# A helical minibinder against a fasciclin-repeat protein

The surface the binder covers is mostly helical, with a few adjoining loops, and mixes small and nonpolar side chains with several acidic ones. It belongs to an uncharacterized surface protein from Rhodobacterales that contains fasciclin (FAS1) repeats, and the sequence here may be just one domain of it.

Target: MFNRTPLATTLAAAAFSVAGTFANASNIVEIAAGDERFSTLVAAVSAAGLAETLSGPGPFTVYAPVNDAFAALPAGTVETLLKPENKGQLTNILLYHVDDRNLPAAQIPSGSTYFKPVLADKRLCITKSSDGVTIADGTGDVANVIIADIQADNGVIHVIDKVLIPGARPNCH

The binder has 68 residues in two helices, and at the outset it cannot be placed on the target with confidence.

Starting design: SEERRKELEQLRKDLKKEYEKKLKKLERKLKKAEGKDSKKARRIERLLRIKTLLFNKFMDYIDKQLDD

Folding the sequences together gives this model.
């Protein structure tokens, strides 16, 4: 009773459902929302209105701080940034964590290299060594990449242990 | 504190208002795309599911903060 036409129809029906089925391959926002280590980042992305952007086709690289990274900020900082009147500042901080390229760890050059985040006129200094990958921000503080290369269907996530704060051009020498 | 509680309640109210506004906008875009551009319609459906998930997660975050 089975012939190739029902199987091809099933594959075509699976193709119409396949965006939903291959959406088991998750985008950056879906991955972050599914992991409680990023609940603060997810709240920030929602408040900044960046879910549509970061759920888009990409490619994106996101340097994703864990909840403990946000907790290390001065008390009340996250609650203040989540206020609607601070949406612009929150958006700038979040776009500092985003690169509009696909940058798996293997494509990061050894040594120290300036990277241009989506936030205009700002720089990150990314240092790759045998000890791992670090990211210097505009305050001179250094974040460690603690989990690299979380694959998403629209890019890659690198998990970091500090929130990156925009500021002066970091020393990348 | 009472100030923190008031701020969280106002944040909750503002986020719900923005969510409802953006949801209606996306539902209109979905209706326009259905039957015309199936790839765009599927993208909008996925985005609607994501925004609803994020809204629920954010409301849960605020509710936990208010229970403090």
């Amino acid at each position: 009773m089975f012939n190739r036409t029902p199987l091809a129809t099933t594959l075509a029906a699976a193709a119409f459902s396949v965006a939903g089925t291959f959406a088991n391959a998750s985008n950056i926002v879906e991955i972050a929302a599914g992991d409680e280590r990023f609940s603060t980042l997810v709240a920030a992305v929602s408040a900044a209105g960046l879910a549509e952007t970061l759920s888009g086709p990409g490619p994106f690289t996101v340097y994703a701080p864990v909840n403990d990274a946000f907790a290390a900020l001065p008390a009340g900082t996250v609650e203040t940034l989540l206020k609607p009147e601070n949406k612009g500042q929150l958006t700038n901080i979040l776009l500092y964590h985003v690169d509009d390229r696909n940058l798996p760890a293997a494509q990061i050059p050894s040594g120290s290299t300036y990277f241009k985040p989506v936030l205009a006129d700002k720089r990150l200094c990314i240092t790759k060594s045998s000890d791992g990958v670090t990211i210097a921000d505009g305050t001179g503080d250094v974040a460690n990449v603690i989990i690299a290369d979380i694959q998403a269907d629209n890019g890659v996530i690198h998990v970091i242990d500090k929130v990156l704060i925009p500021g002066a051009r970091p020393n990348c020498h | 504190s009472e100030e923190r509680r008031k701020e969280l309640e106002q944040l909750r109210k503002d986020l719900k208002k923005e969510y409802e506004k953006k949801l209606k906008k996306l539902e209109r875009k979905l209706k326009k795309a259905e039957g015309k551009d199936s790839k765009k319609a599927r993208r909008i459906e996925r985005l609607l599911r994501i925004k609803t998930l994020l809204f629920n997660k954010f409301m849960d975050y605020i509710d936990k903060q208010l229970d403090d």

Nothing here is measured: the structures are computed, and the effect of each swap is inferred from how favorable the modelled interface looks. Swaps are always in the binder, and each trial builds on, and is compared with, the best design so far.

## Positions along both helices

Trial 1 is Glu7→Leu, near the beginning of helix 1. With the binder's placement uncertain, Glu7 has no assignable partner. Predicted binding is essentially unchanged, and the swap is not kept. The variant's placement is just as uncertain, so this says little about what the position prefers.

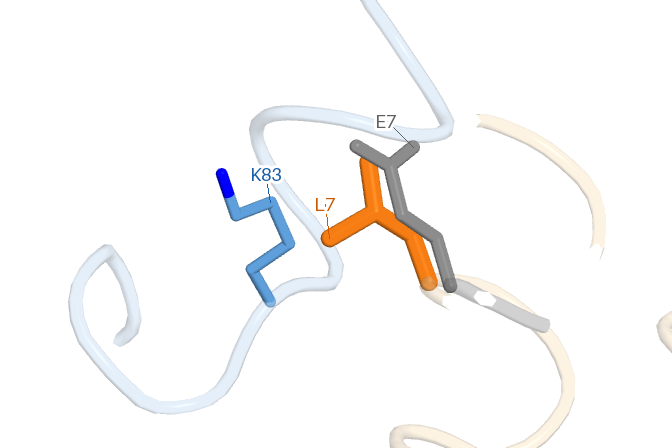
Glu7→Leu near target Lys83, with the old side chain gray, the new one orange and target residues blue, as in all the close-ups. Here and below, any dashes link polar atoms that lie close in one sampled model; some don't hold up in repeat predictions, and the text doesn't count them.

Trial 2 combines Leu26→Lys/Lys57→Asp, one swap in each helix, again at residues without reliable contacts. The predicted effect is negative, and the starting design stays. There is still no dependable pose to explain the result, though aspartate generally suits helices poorly.

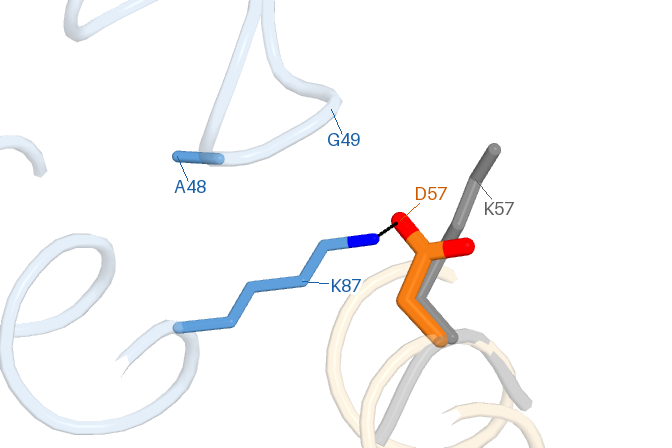
Lys57→Asp with target Ala48, Gly49 and Lys87, the old binder laid onto the new pose.

Trial 3 makes Lys29→Arg/Tyr61→Trp, in helices 1 and 2 respectively; neither old residue has a known partner. Predicted binding is improved, and both swaps are carried forward. The binder now has a defined pose. Arg29 forms a salt bridge with target Glu52, while Trp61 lies against target Ser39, Thr40, Ala43, Val78 and Leu82 and hydrogen-bonds to Thr40. A broad ring plausibly suits this patch of small and nonpolar residues, but the two swaps share the credit.

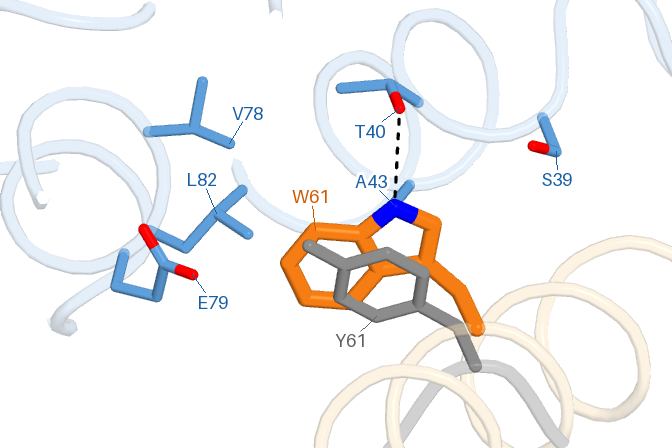
Tyr61→Trp among target Ser39, Thr40, Ala43, Val78, Glu79 and Leu82.

## Around target Glu52 and Lys83

Trial 4, Leu47→Ala, shortens a helix 2 side chain that rests against target Glu52. It is predicted to be strongly deleterious and is dropped. The binder no longer settles into a reliable position. Alanine probably cannot replace leucine's packing against the carbon portion of the glutamate, or its support of neighboring binder residues.

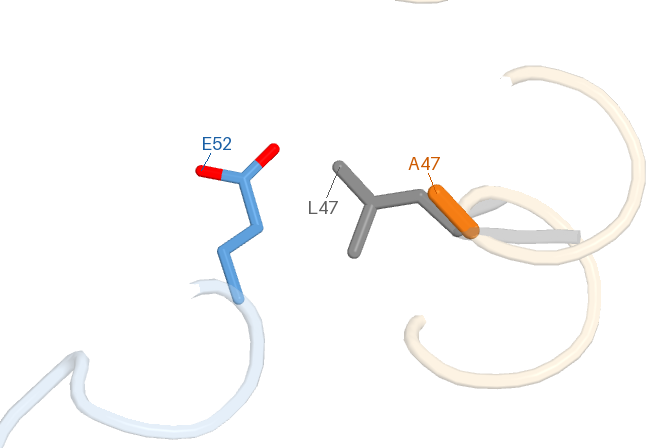
Leu47→Ala beside target Glu52.

Trial 5 returns to Glu7→Leu, now in a design where Glu7 forms a salt bridge with target Lys83. The predicted effect is positive, and Leu7 is kept. It packs against target Glu79 and Lys83; binder Leu8 also reaches Glu79, while binder Leu54 loses contact with target Val42. Covering the stems of these charged residues, and removing a negative charge near Glu79, may be worth more than an exposed salt bridge. The contrast with trial 1 suggests that the swap needs an established pose to matter.

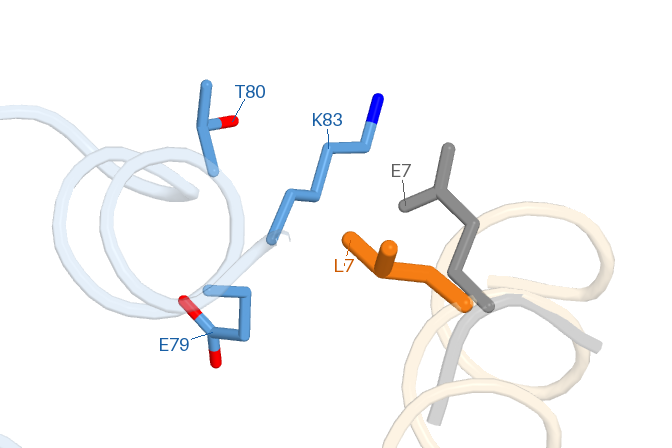
Glu7→Leu with target Glu79, Thr80 and Lys83.

## The middle of the binder and the target Ala33 side

Trial 6 is Lys32→Arg, at a helix 1 position with no consistent target contact. The swap is predicted to be neutral and is set aside. Arginine finds no partner either, as expected for a charge-preserving change outside the interface.

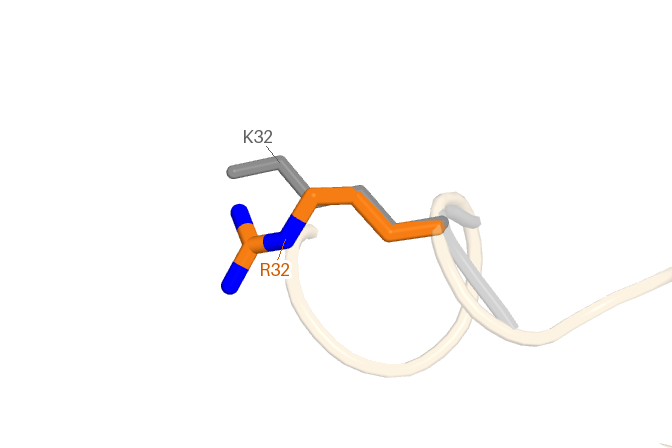
Lys32→Arg, the old binder laid onto the new pose, with no target residue close enough to draw.

Trial 7 pairs Glu18→Pro/Lys57→Leu. Glu18, in helix 1, only grazes target Lys87, and Lys57, in helix 2, brushes target Ala33 and Val42. Predicted binding is greatly reduced, so neither swap stays. The pose becomes uncertain. Proline, which breaks helical hydrogen bonding, is a natural suspect, although the loss of lysine may contribute too.

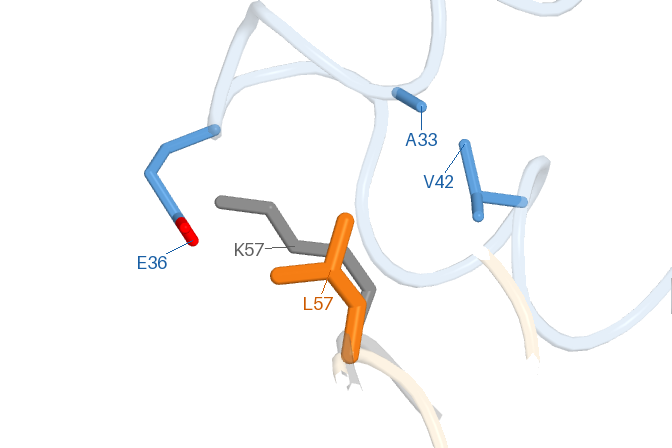
Lys57→Leu with target Ala33, Glu36 and Val42, the variant laid onto the earlier design's pose.

Trial 8, Leu53→Trp, enlarges a helix 2 residue that sits against target Ala33. The predicted effect is strongly negative, and leucine is retained. The variant has no dependable placement. Alanine is so short that the two backbones probably lie close here, leaving too little room for tryptophan.

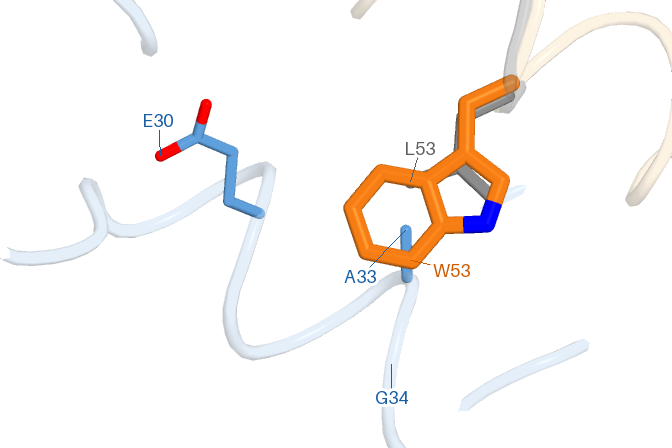
Leu53→Trp with target Glu30, Ala33 and Gly34.

Trial 9 makes Lys6→Arg in helix 1, where the lysine has no regular target partner. Predicted binding is about the same, and the best design so far stands. Arg6 also stays clear of the target, even though its neighbor Leu7 is in the interface.

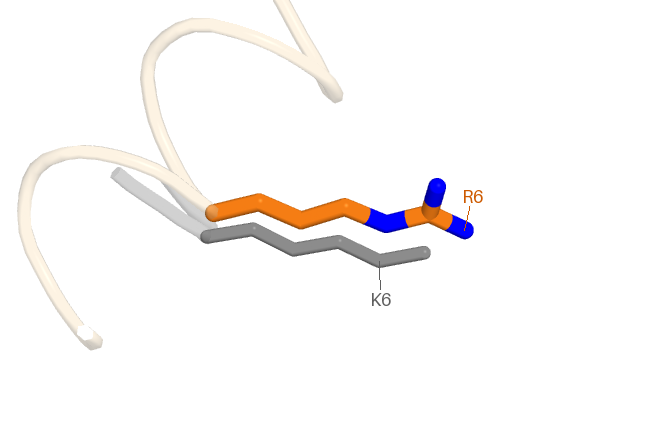
Lys6→Arg, with no target residue near enough to show.

## The target's acidic residues and central helix

Trial 10 brings together Asp14→Met/Arg46→Leu/Leu47→Phe. Asp14, in helix 1, lies against target Pro84. In helix 2, Arg46 forms salt bridges with target Glu30 and Asp153 and a hydrogen bond to the backbone of target Ala25, while Leu47 contacts target Glu52. The combination is predicted to be highly deleterious and is discarded. No reliable pose remains. Leucine can make none of Arg46's polar interactions, which is a likely cause, but the other two swaps cannot be cleared.

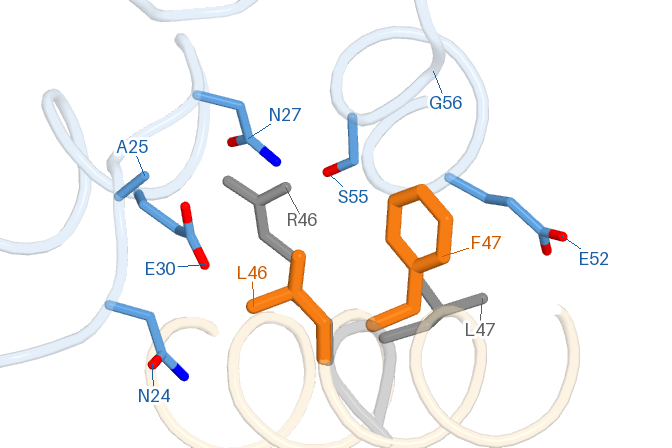
Arg46→Leu/Leu47→Phe with target Asn24, Ala25, Asn27, Glu30, Glu52, Ser55 and Gly56, the variant laid onto the earlier design's pose.

Trial 11 is Leu15→Asn/Lys24→Arg/Phe55→His, two swaps in helix 1 and one in helix 2. None of the old residues touches the target consistently. Predicted binding is greatly improved, and all three are carried forward. Asn15 just reaches target Ser46, while Arg24 and His55 have no regular partner. The larger changes are elsewhere: binder Leu54 now packs against target Val42, Ser46 and Ala51, binder Leu8 loosens from target Glu79, and binder Phe58 leaves target Ala47. Replacing two bulky nonpolar residues may let the helices seat differently, though no single swap can be credited.

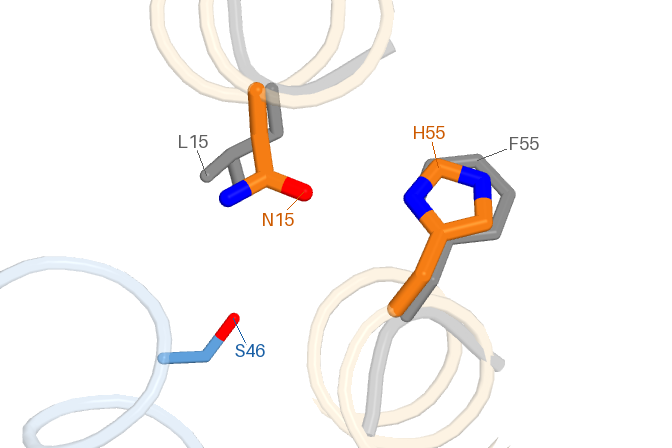
Leu15→Asn/Phe55→His with target Ser46.

Trial 12 makes Arg42→Glu/Trp61→Phe, both in helix 2. Arg42 has no stable contact, whereas Trp61 covers target Ser39, Thr40, Ala43, Val78, Glu79 and Leu82 and hydrogen-bonds to Thr40. Together they are predicted to be neutral, and neither is adopted. Glu42 stays off the target. Phe61 keeps the packing against Thr40, Ala43 and Leu82 but cannot make the hydrogen bond. Unless the swaps offset each other, a smaller aromatic ring seems sufficient in this design.

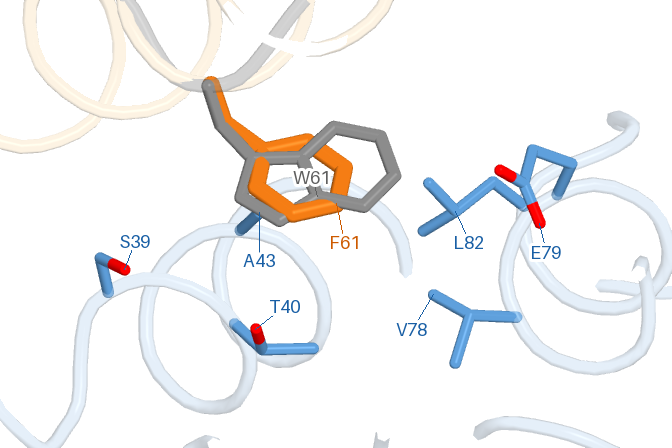
Trp61→Phe among target Ser39, Thr40, Ala43, Val78, Glu79 and Leu82.

Trial 13, Ile44→Val, trims one methyl group from a helix 2 residue with no consistent target contact. The swap is predicted to be beneficial, and Val44 joins the best design so far. Valine has no regular target partner either, so the contacts do not explain the gain.

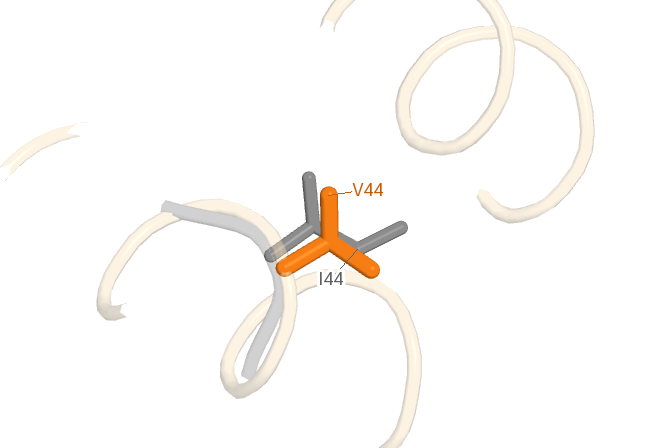
Ile44→Val, with no target residue close enough to draw.

## Helix 1 near target Glu79 and Ser46

Trial 14 combines Leu8→Val/Asn15→Leu. Leu8 lightly touches target Glu79, and Asn15 skims target Ser46 and Ala47. The predicted effect is large and negative, and both swaps are dropped. Val8 still grazes Glu79, but Leu15 has no consistent contact, and binder Phe58 returns to target Ala47. This partial reversal of trial 11 hints that Asn15 helps set how the binder sits, although valine's weaker preference for helices could also matter.

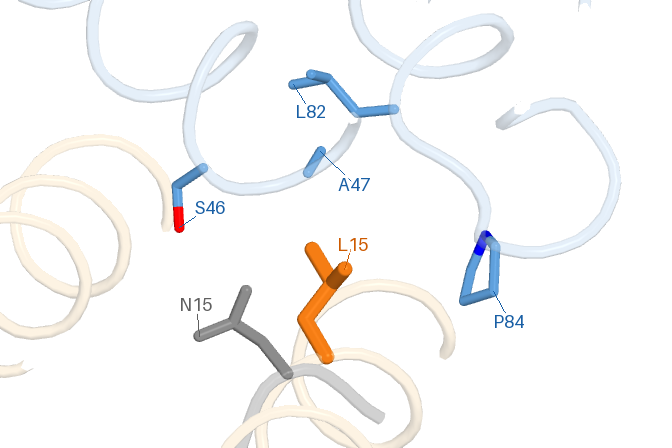
Asn15→Leu with target Ser46, Ala47, Leu82 and Pro84.

Trial 15 is Leu8→Pro alone, at the same light contact with target Glu79. Predicted binding is sharply reduced, and Leu8 stays. Pro8 loses that contact, and the salt bridge from binder Arg4 to Glu79 disappears as well. Proline probably distorts the opening turns of helix 1, moving a neighbor out of place.

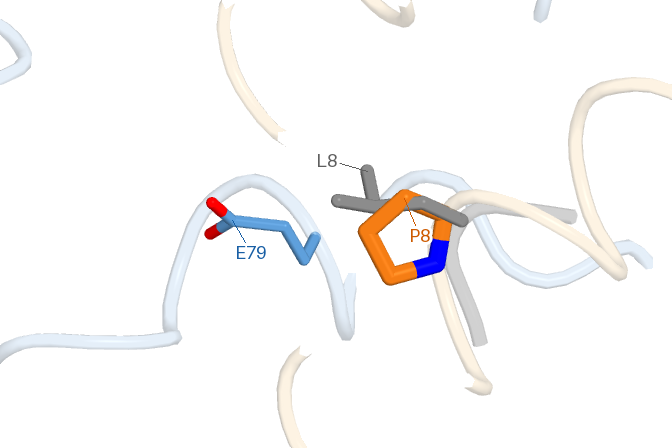
Leu8→Pro near target Glu79.

## Around binder position 61

Trial 16 makes Met59→Asn, at a helix 2 residue without a steady partner on the target. Predicted binding is improved, and Asn59 is kept. It makes no regular contact itself, and neighboring Phe58 stops packing against target Ser46. The contacts offer no clear reason for the gain; a polar residue may simply suit this position outside the interface.

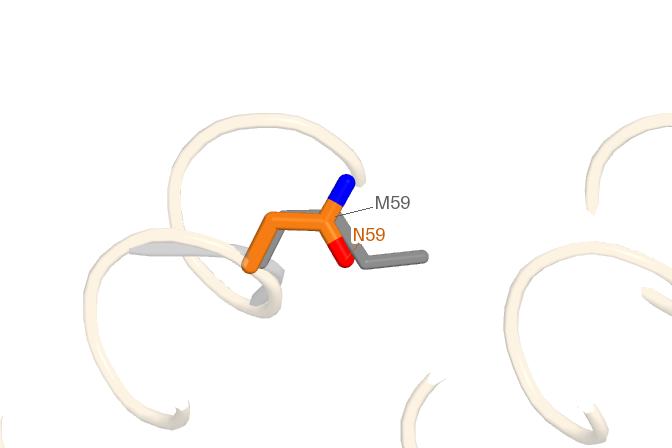
Met59→Asn, with no target residue near enough to show.

Trial 17, Asp60→Glu, lengthens an acidic helix 2 side chain that has no consistent target contact. Predicted binding is essentially unchanged, so Asp60 remains. Glu60 comes close to the like charge of target Glu36, apparently at little cost, perhaps because both side chains can turn toward water.

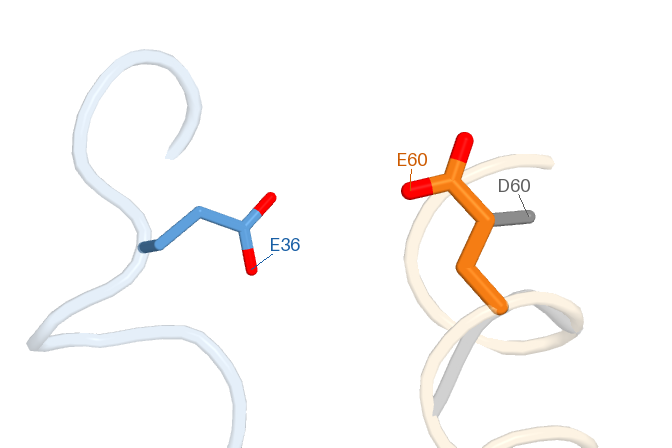
Asp60→Glu near target Glu36.

Trial 18 is Lys22→Tyr/Arg29→Tyr/Trp61→Lys. In helix 1, Lys22 has no regular partner and Arg29 forms a salt bridge with target Glu52. In helix 2, Trp61 covers the patch around target Thr40, Ala43 and Leu82. The set is predicted to be severely deleterious and is rejected. The binder's placement becomes uncertain again. Losing a salt bridge and putting a charge on a largely nonpolar patch are both plausible causes, and this trial cannot separate them.

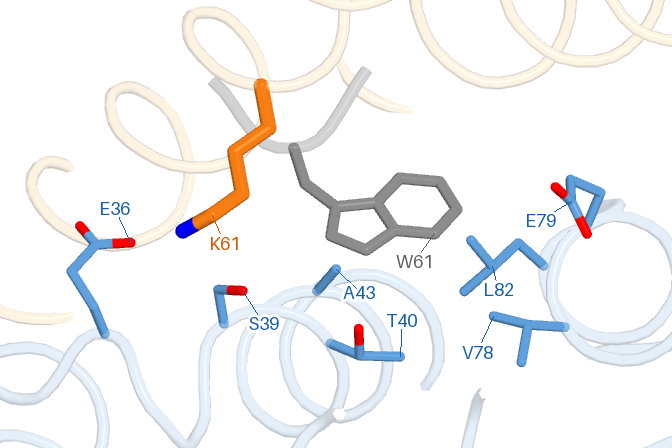
Trp61→Lys with target Glu36, Ser39, Thr40, Ala43, Val78, Glu79 and Leu82, the variant laid onto the earlier design's pose.

## The whole interface

The best design overall comes from trial 16 and carries Glu7→Leu/Leu15→Asn/Lys24→Arg/Lys29→Arg/Ile44→Val/Phe55→His/Met59→Asn/Tyr61→Trp. Its predicted binding is greatly improved over the start, and its interface is modelled with confidence.

Final design: SEERRKLLEQLRKDNKKEYEKKLRKLERRLKKAEGKDSKKARRVERLLRIKTLLHNKFNDWIDKQLDD

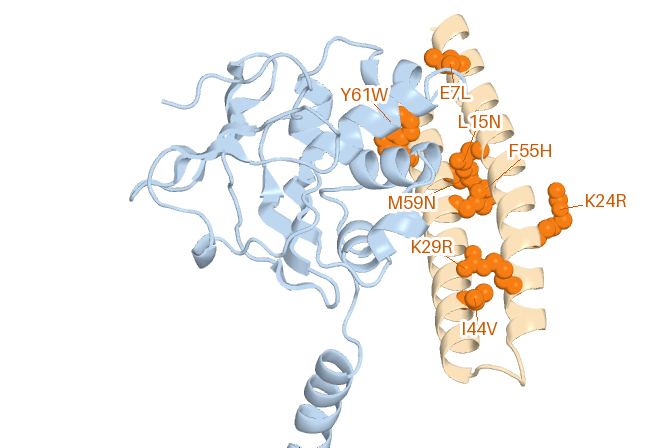
The whole final complex, with the target pale blue, the binder pale orange and side chains that differ from the start as orange spheres.

The predictions favor a nonpolar stripe along binder helix 2. Position 61 takes an aromatic ring, tryptophan or apparently phenylalanine, over target Thr40, Ala43 and Leu82, with Phe58 alongside. Leu54 covers target Val29, Val42, Ser46 and Ala51, and Ile50 rests on target Glu30. Leucine is preferred to alanine at 47 and to tryptophan at 53. On helix 1, Leu7 and Leu11 pack around target Glu79, Leu82 and Lys83, and Asp14 meets target Pro84.

Around this stripe, the favored design answers the target's acids with positive side chains: Arg4 pairs with target Glu79, Arg29 with Glu52, Arg46 with Glu30 and Asp153, and Lys57 and Lys64 with Glu36. None of these pairings is tested in isolation. Beside the interface, the predictions favor Val44 and Asn59, and Asn15, Arg24 and His55 as a group.

They disfavor proline within helix 1, a much smaller residue at 47, a much larger one at 53, and combinations that remove Arg46 or that replace both Arg29 and the aromatic ring at 61.